# A nanobody against the UPF0250 protein HI_0028

HI_0028 is a small bacterial protein of the UPF0250 family, from the Pasteurellaceae. The site addressed here combined the edge of a β-sheet, including the strand that ends the chain, with neighbouring helices. It offered both nonpolar side chains to pack against and exposed backbone groups for hydrogen bonding.

Target sequence: MTIENDYAKLKELMEFPAKMTFKVAGINREGLAQDLIQVVQKYIKGDYIPKEKRSSKGTYNSVSIDIIAENFDQVETLYKELAKVEGVKMVI

Starting nanobody sequence: QLQLVESGGGLVQAGGSLRLSCTASGSAIAMGWFRQGPGKEREFVAVIILVVGIIYYVDSVKGRFTISRDNAKNTLYLQMNSLKSEDTAVYYCAAQVTFDTDEFYWGKGTRVTVSS

Backbone model:
Amino acid sequence: MTIENDYAKLKELMEFPAKMTFKVAGINREGLAQDLIQVVQKYIKGDYIPKEKRSSKGTYNSVSIDIIAENFDQVETLYKELAKVEGVKMVI
Amino acid sequence: QLQLVESGGGLVQAGGSLRLSCTASGSAIAMGWFRQGPGKEREFVAVIILVVGIIYYVDSVKGRFTISRDNAKNTLYLQMNSLKSEDTAVYYCAAQVTFDTDEFYWGKGTRVTVSS
């Protein structure tokens, strides 16, 4: 992959603080949203109200979390750490 | 307003290969491919989070499909190898333009039919 060089330039153009919505897709399991909130709280303290949607056939759960990032390190950390939560298939 | 144009779909025999292309009219923070098979809901296939360089694949295509991008042409590709009848779908290019929404812009789609 030759994608990483272009991302160094995108990183420099981001302005902080930045309002972000993380959309996390995962298996439909109890506790997914709470586990994701615990990860967010570890790095960015706040009061979070996740928005949950199930797929129309009920196989997957989507959890959206609105955050305010203070710097790019928080953004990178959350993308990586949210992806490690059990049952998570993708973080956008 | 972002515009996405897909191409490269067609009819192919099982075991064959296709390469899909998607040209974007502007910049995106994430881009990807989704598909909708007959009688099914739209599902993700492969996504690049461009801002951090992270790539995801749905399990059923891992090892068979490869997502890539030509940075100079603002074009996203999906190389589909070892195609199966289950891969038959309309394939949509999608892009997220801003961080403060979980909404995507969508292309019109390109049809892929995998015959036995």

Residues are numbered sequentially along each chain, not by an antibody convention. All structures and outcomes below came from a computational model and remain plausible predictions, unconfirmed by experiment. Each variant was made from, and compared with, the best design up to that point, called the current lead.

## The framework against the terminal strand

Bearing the Tyr56Leu swap, the nanobody was predicted to bind less strongly than the starting design. The tyrosine had rested on target Met90 and Val91 and hydrogen-bonded to the Val91 backbone. Leucine has neither ring nor hydroxyl, which may explain the loss, but the variant could not be placed reliably on the target. It was dropped.

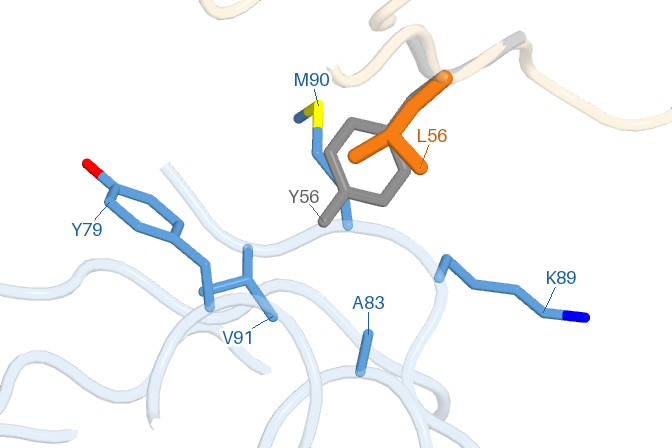
Tyr56Leu overlaid on the earlier pose near target Met90 and Val91, with the old side chain gray, the new one orange and target residues blue. In every panel, a dashed line is a polar contact in that particular model; the text follows the consensus of the predictions, so the two can differ.

Tyr56Arg came next, and it hurt predicted binding. Arginine can donate hydrogen bonds, but its flexible, charged chain was presumably a poor substitute for a ring lying on target Met90 and Val91. Again the binding geometry was uncertain, and Tyr56 stayed.

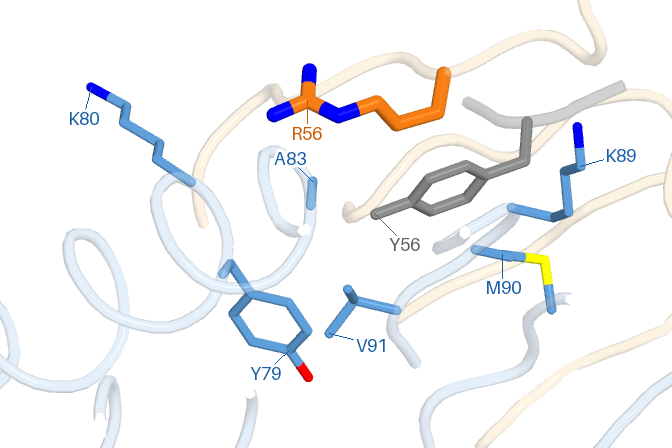
Tyr56Arg near target Lys89, Met90 and Val91.

## The helical face and the strand around target Thr21

For the Val51Ile/Phe99Ser/Thr101Val variant, computed binding was about on par with the current lead. Binder residue 51 moved from target Phe72 to Leu10 and Tyr79. Serine at binder position 99 gave up target Met14 but kept Met20 and the backbone pairing with Thr21, adding a hydrogen bond to the Lys19 backbone. The new Val101 found no lasting partner. Gains and losses may have cancelled, and the swaps were not kept.

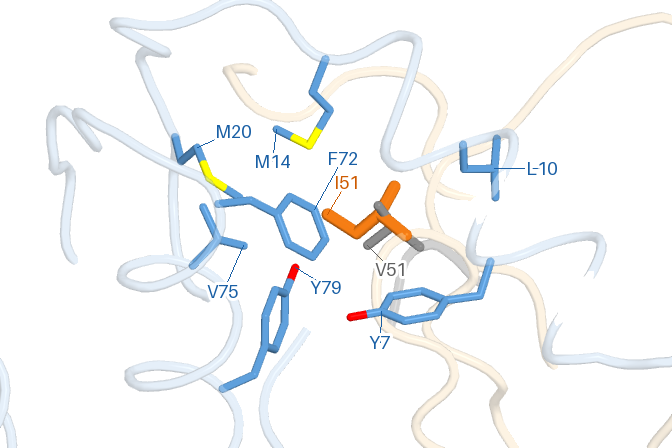
Val51Ile among target Leu10, Phe72 and Tyr79.

With Asp102Asn, the nanobody appeared in the model to bind about as tightly. Aspartate had touched target Thr21 and Lys23 and hydrogen-bonded to Ser64, whereas asparagine retained only Lys23. Neither the charge nor that bond seemed to bring much net benefit, and the starting design remained the lead.

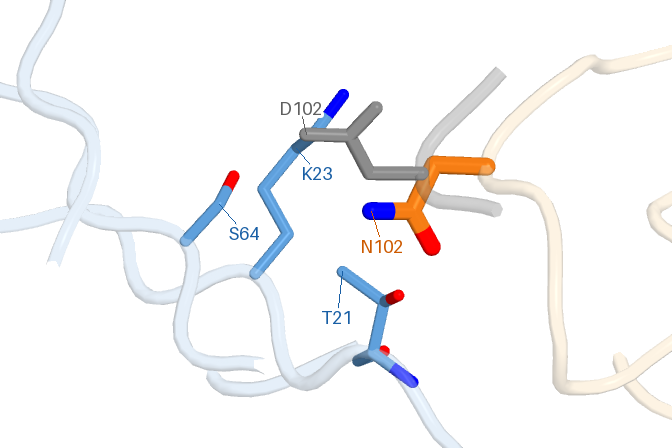
Asp102Asn beside target Thr21, Lys23 and Ser64.

## Around the target's C-terminus

Ile49Asn left the nanobody's predicted hold far tighter. Isoleucine had lain against target Tyr79 and Ile92; asparagine kept Tyr79 and formed a hydrogen bond to the Val91 backbone. The pose shifted, bringing binder Ala30 onto target Ile92 and binder Ser27 onto target Asp6. The short amide probably satisfied a backbone group that a hydrocarbon could only cover. This variant became the current lead.

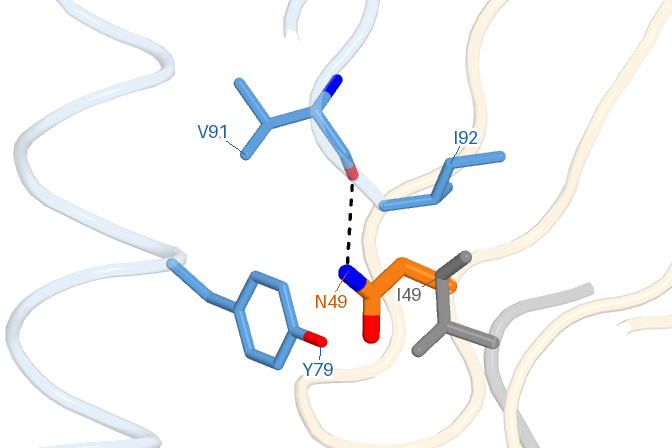
Ile49Asn with target Tyr79, Val91 and Ile92.

Gln96Lys/Asp102Ala/Phe104Leu outperformed that lead in predicted binding. Glutamine had only grazed the target, but the longer lysine reached the backbone of target Thr21 with a hydrogen bond and lay along Ile92. Binder residue 104 moved from target Ile92 to Lys23, which the new alanine also touched. All three swaps were carried forward, though this comparison could not apportion the gain.

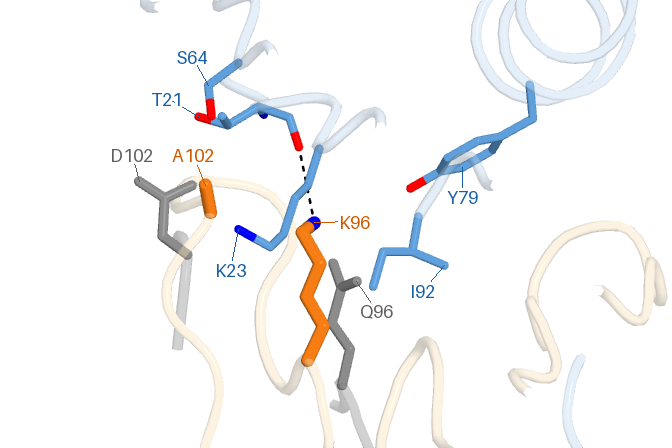
Asp102Ala and Gln96Lys near target Thr21, Lys23 and Ile92.

## The second and third binding loops

Carrying Leu50Ile/Gly53Lys/Tyr56Trp, the nanobody was expected to bind far less strongly. The new lysine formed a salt bridge with target Glu4, but isoleucine merely brushed target Ile3, where leucine had packed. Tryptophan still covered target Lys89, Met90 and Val91, yet lost Ala83 and the Val91 backbone bond. The added ion pair evidently did not compensate, and the set was discarded.

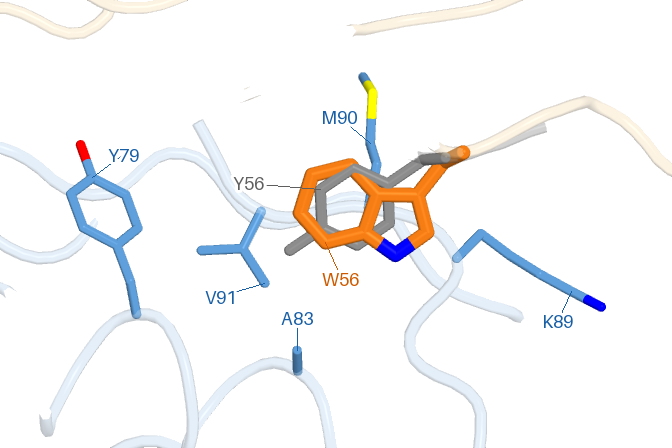
Tyr56Trp against target Ala83, Lys89, Met90 and Val91.

Leu50Pro/Val51Leu/Phe99Ile was considered next, and it badly hurt modelled binding. Binder residue 50 exchanged target Ile3 for Leu10, the new leucine lay among target Leu10, Met14, Phe72 and Tyr79, and isoleucine preserved the partners of phenylalanine. These contacts do not explain the loss. Proline may have strained the loop, but it was not tested alone, and the lead stood.

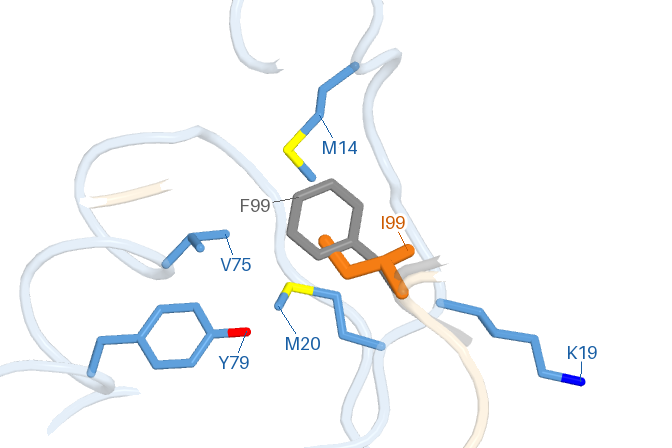
Phe99Ile near target Met14 and Met20.

For Val97Leu/Ala102Asp/Leu104Phe, predicted binding was weaker than that of the current lead. The restored aspartate hydrogen-bonded to target Ser64 and the restored phenylalanine reached target Ile92, while binder residue 97 still had no steady partner. A backbone hydrogen bond from binder Asp100 to target Thr21 disappeared, possibly outweighing those additions. None of the swaps was retained.

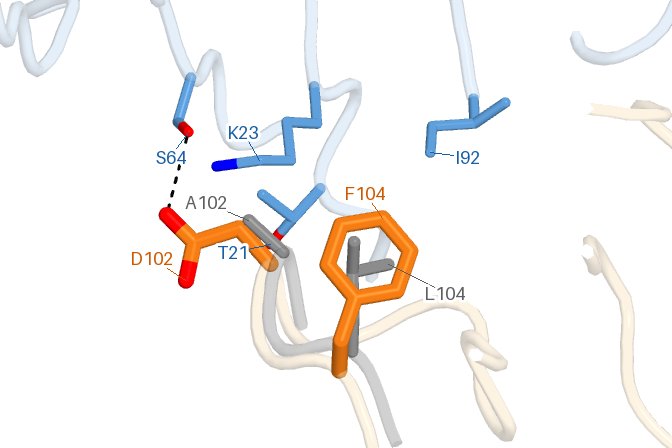
Ala102Asp and Leu104Phe with target Lys23, Ser64 and Ile92.

With Asn49Met/Ile54Asp/Ile55Phe, the nanobody was modelled as binding less tightly. Methionine lay on target Tyr79 and Ile92, much as the original isoleucine had, without the bond to Val91. Neither of the other new residues engaged the target steadily. Loss of the amide was a likely contributor, though not isolated here, and the lead was unchanged.

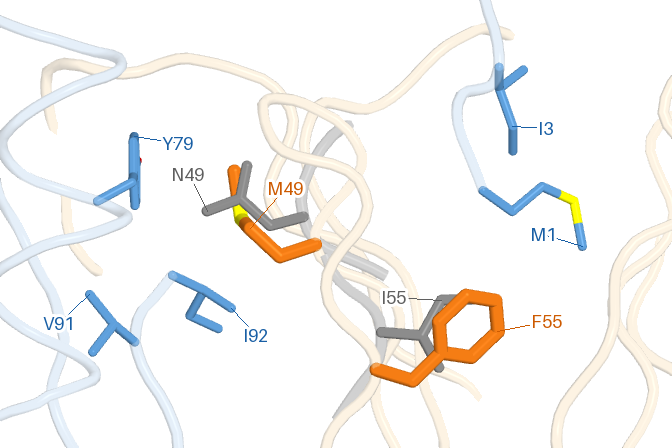
Asn49Met and Ile55Phe with target Ile3, Tyr79, Val91 and Ile92.

The set Ile48Leu/Tyr56Phe/Phe99Val underperformed the current lead in the predictions. Leucine settled against target Ile3, but valine no longer reached target Met14. Phenylalanine stayed on target Met90 and Val91 while losing Lys89 and, lacking a hydroxyl, the Val91 backbone bond. Any of these losses could have mattered, and the variant was set aside.

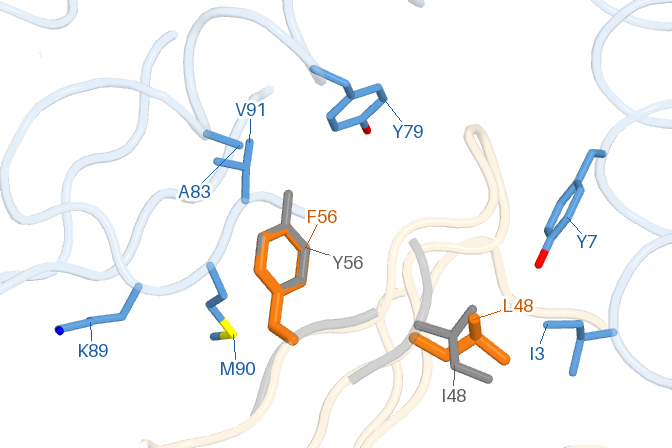
Tyr56Phe and Ile48Leu near target Ile3, Met90 and Val91.

Val97Gly made the computed hold tighter. Neither valine nor glycine touched the target steadily, so the effect was probably indirect, with glycine's backbone freedom letting the loops settle differently. Binder Ile29 gained target Met14 and Tyr79, and binder Leu50 gained target Asp6. Meanwhile binder Phe99 relinquished target Met14, Met20 and its backbone pairing with Thr21. The variant became the current lead.

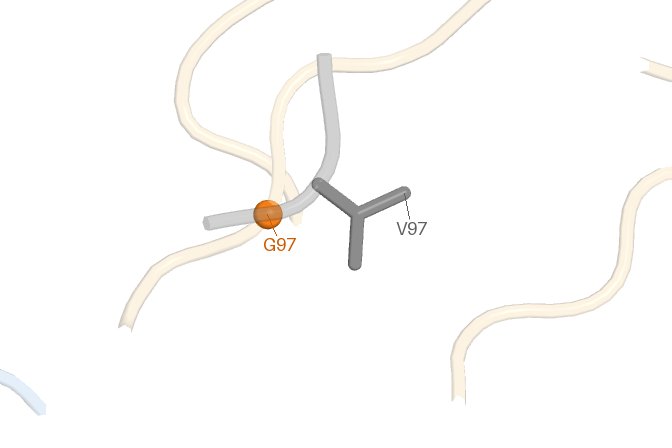
Val97Gly, with no target residue near enough to be drawn.

## The surface around target Tyr79 and Ile92

Bearing Asn49Val, the nanobody was predicted to bind far less strongly. Valine touched target Tyr79 and Ile92 but could not replace the amide's bond to Val91. The pose shifted, and binder Ile29 left target Met14 and Tyr79. This single swap supported the inference that position 49 needed a hydrogen-bonding group more than added nonpolar surface. Asn49 stayed.

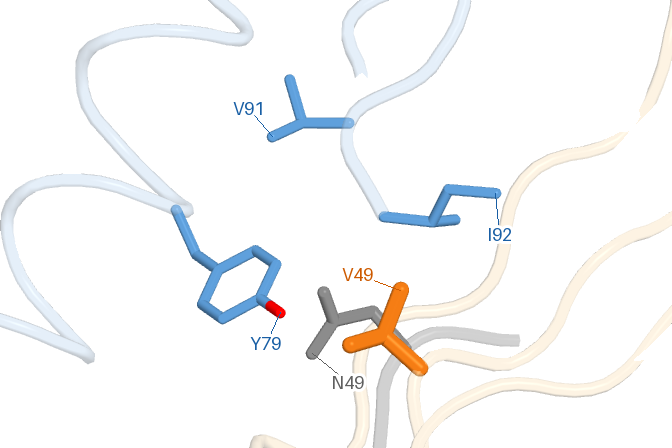
Asn49Val beside target Tyr79, Val91 and Ile92.

Ile48Val/Val52Tyr/Lys96Tyr followed, and it greatly weakened predicted binding. Binder Lys96 had hydrogen-bonded to target Tyr79 and to the backbones of Thr21 and Ile92; tyrosine there only packed against Lys23, Ala25 and Ile92. The nanobody took a different pose, its residue 52 leaving the target helix at Glu76, Tyr79 and Lys80 for Met20 and Thr21, and its residue 48 losing target Met1. The bulky rings may not have fitted the earlier arrangement. The swaps were rejected.

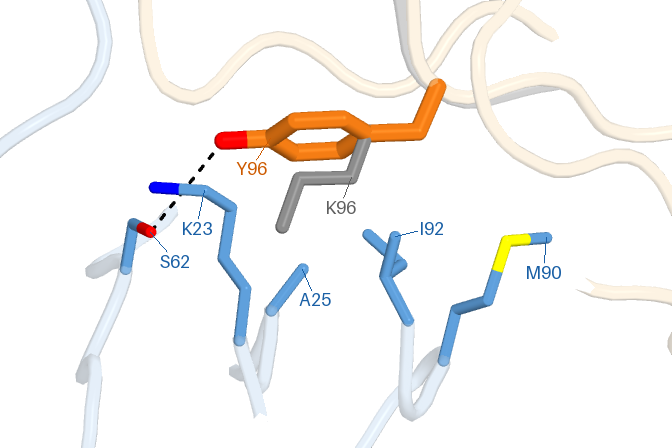
Lys96Tyr near target Lys23, Ala25 and Ile92, with the old binder overlaid on the new pose.

For Ala30Leu/Thr101Ser/Leu104Phe, modelled binding was far weaker than that of the current lead. The new leucine added target Tyr79 to alanine's contact with Ile92, while binder Asn49 lost its bond to target Val91, perhaps through crowding. Serine kept target Met20 but lost threonine's bond to the Thr21 backbone, and binder residue 104 remained on target Ile92. No single swap could be blamed, and none was kept.

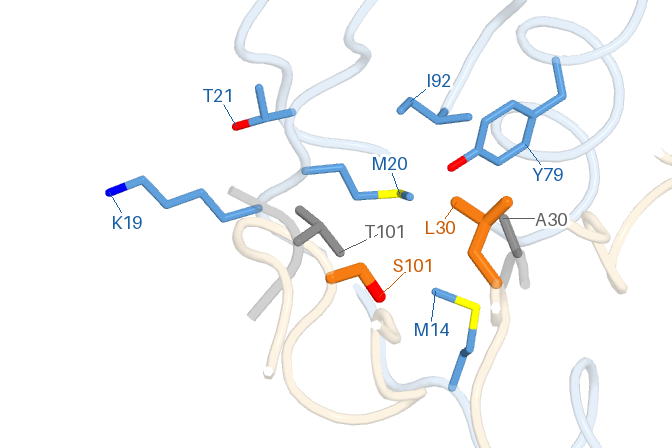
Thr101Ser and Ala30Leu with target Met20, Thr21, Tyr79 and Ile92.

## The third loop, from target Met14 to Lys23

With Thr98Gln, the nanobody appeared in the model to bind less tightly. Glutamine kept threonine's contact with target Met14 and extended to Leu13, hydrogen-bonding to its backbone. However, binder Ile29 moved from target Met14 and Tyr79 to Leu10. The longer side chain may have gained its bond at the expense of that packing, and Thr98 was retained.

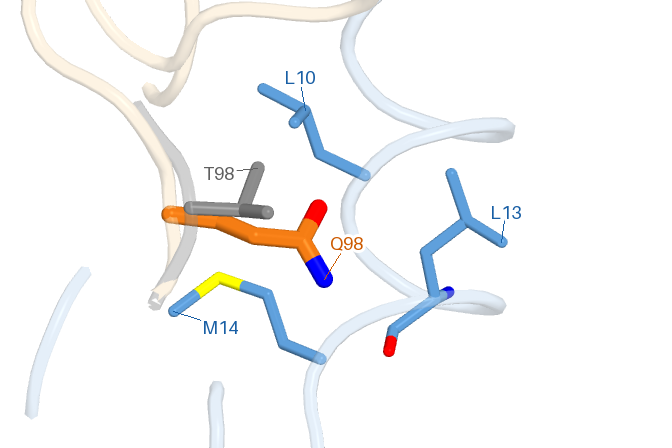
Thr98Gln beside target Leu10, Leu13 and Met14.

Ala102Asp on its own fell short of the current lead in predicted binding. Aspartate kept the backbone bond to target Lys23 and added packing, a hydrogen bond to target Ser64 and a salt bridge with target Lys51. Elsewhere, binder Ile29 lost target Met14 and Tyr79, and binder Val51 lost target Glu76. Those losses, or the cost of stripping water from a polar group, may have outweighed the new bonds. Alanine stayed.

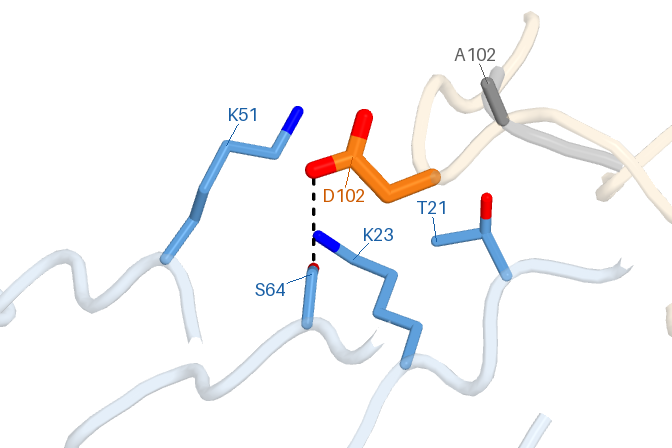
Ala102Asp among target Thr21, Lys23, Lys51 and Ser64.

## The interface as a whole

The best design was the Val97Gly variant, which carried Ile49Asn/Gln96Lys/Val97Gly/Asp102Ala/Phe104Leu and was predicted to bind far better than the start, with a confidently modelled interface.

Final sequence: QLQLVESGGGLVQAGGSLRLSCTASGSAIAMGWFRQGPGKEREFVAVINLVVGIIYYVDSVKGRFTISRDNAKNTLYLQMNSLKSEDTAVYYCAAKGTFDTAELYWGKGTRVTVSS

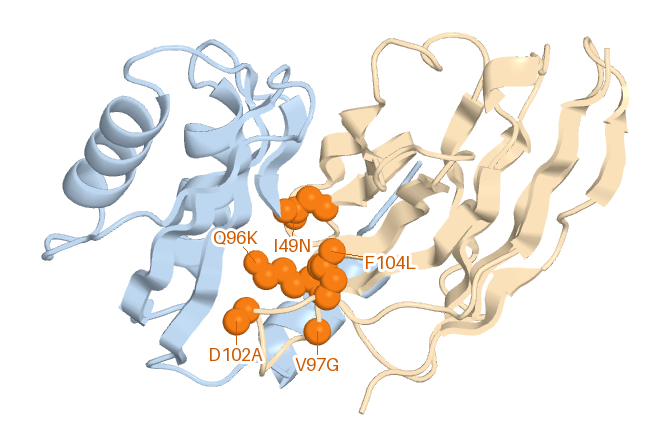
The final complex, with the target pale blue, the binder pale orange and side chains that differ from the start as orange spheres.

The predictions favored a binder that supplied hydrogen bonds to the target's exposed backbone. The clearest case was a short amide at binder position 49, facing target Val91. Binder Lys96 reached the backbones of target Thr21 and Ile92, and binder Thr101 also bonded to Thr21, although neither was tested alone.

Around these bonds, the favored design kept tyrosine at position 56, joining its Phe44 and Val47 on target Met90. Its aliphatic Ile29, Val51 and Val52 met target Tyr79, while its Ala30 and Leu104 met target Ile92. In the third loop, the predictions preferred small residues: glycine at 97, threonine at 98 and alanine at 102.

They disfavored nonpolar side chains at binder position 49, every variant that replaced Tyr56, and the sets that put bulkier groups at 30, or at 52 and 96. An extra salt bridge or hydrogen bond brought no predicted gain when it came with the loss of Ile29's packing on target Met14 and Tyr79.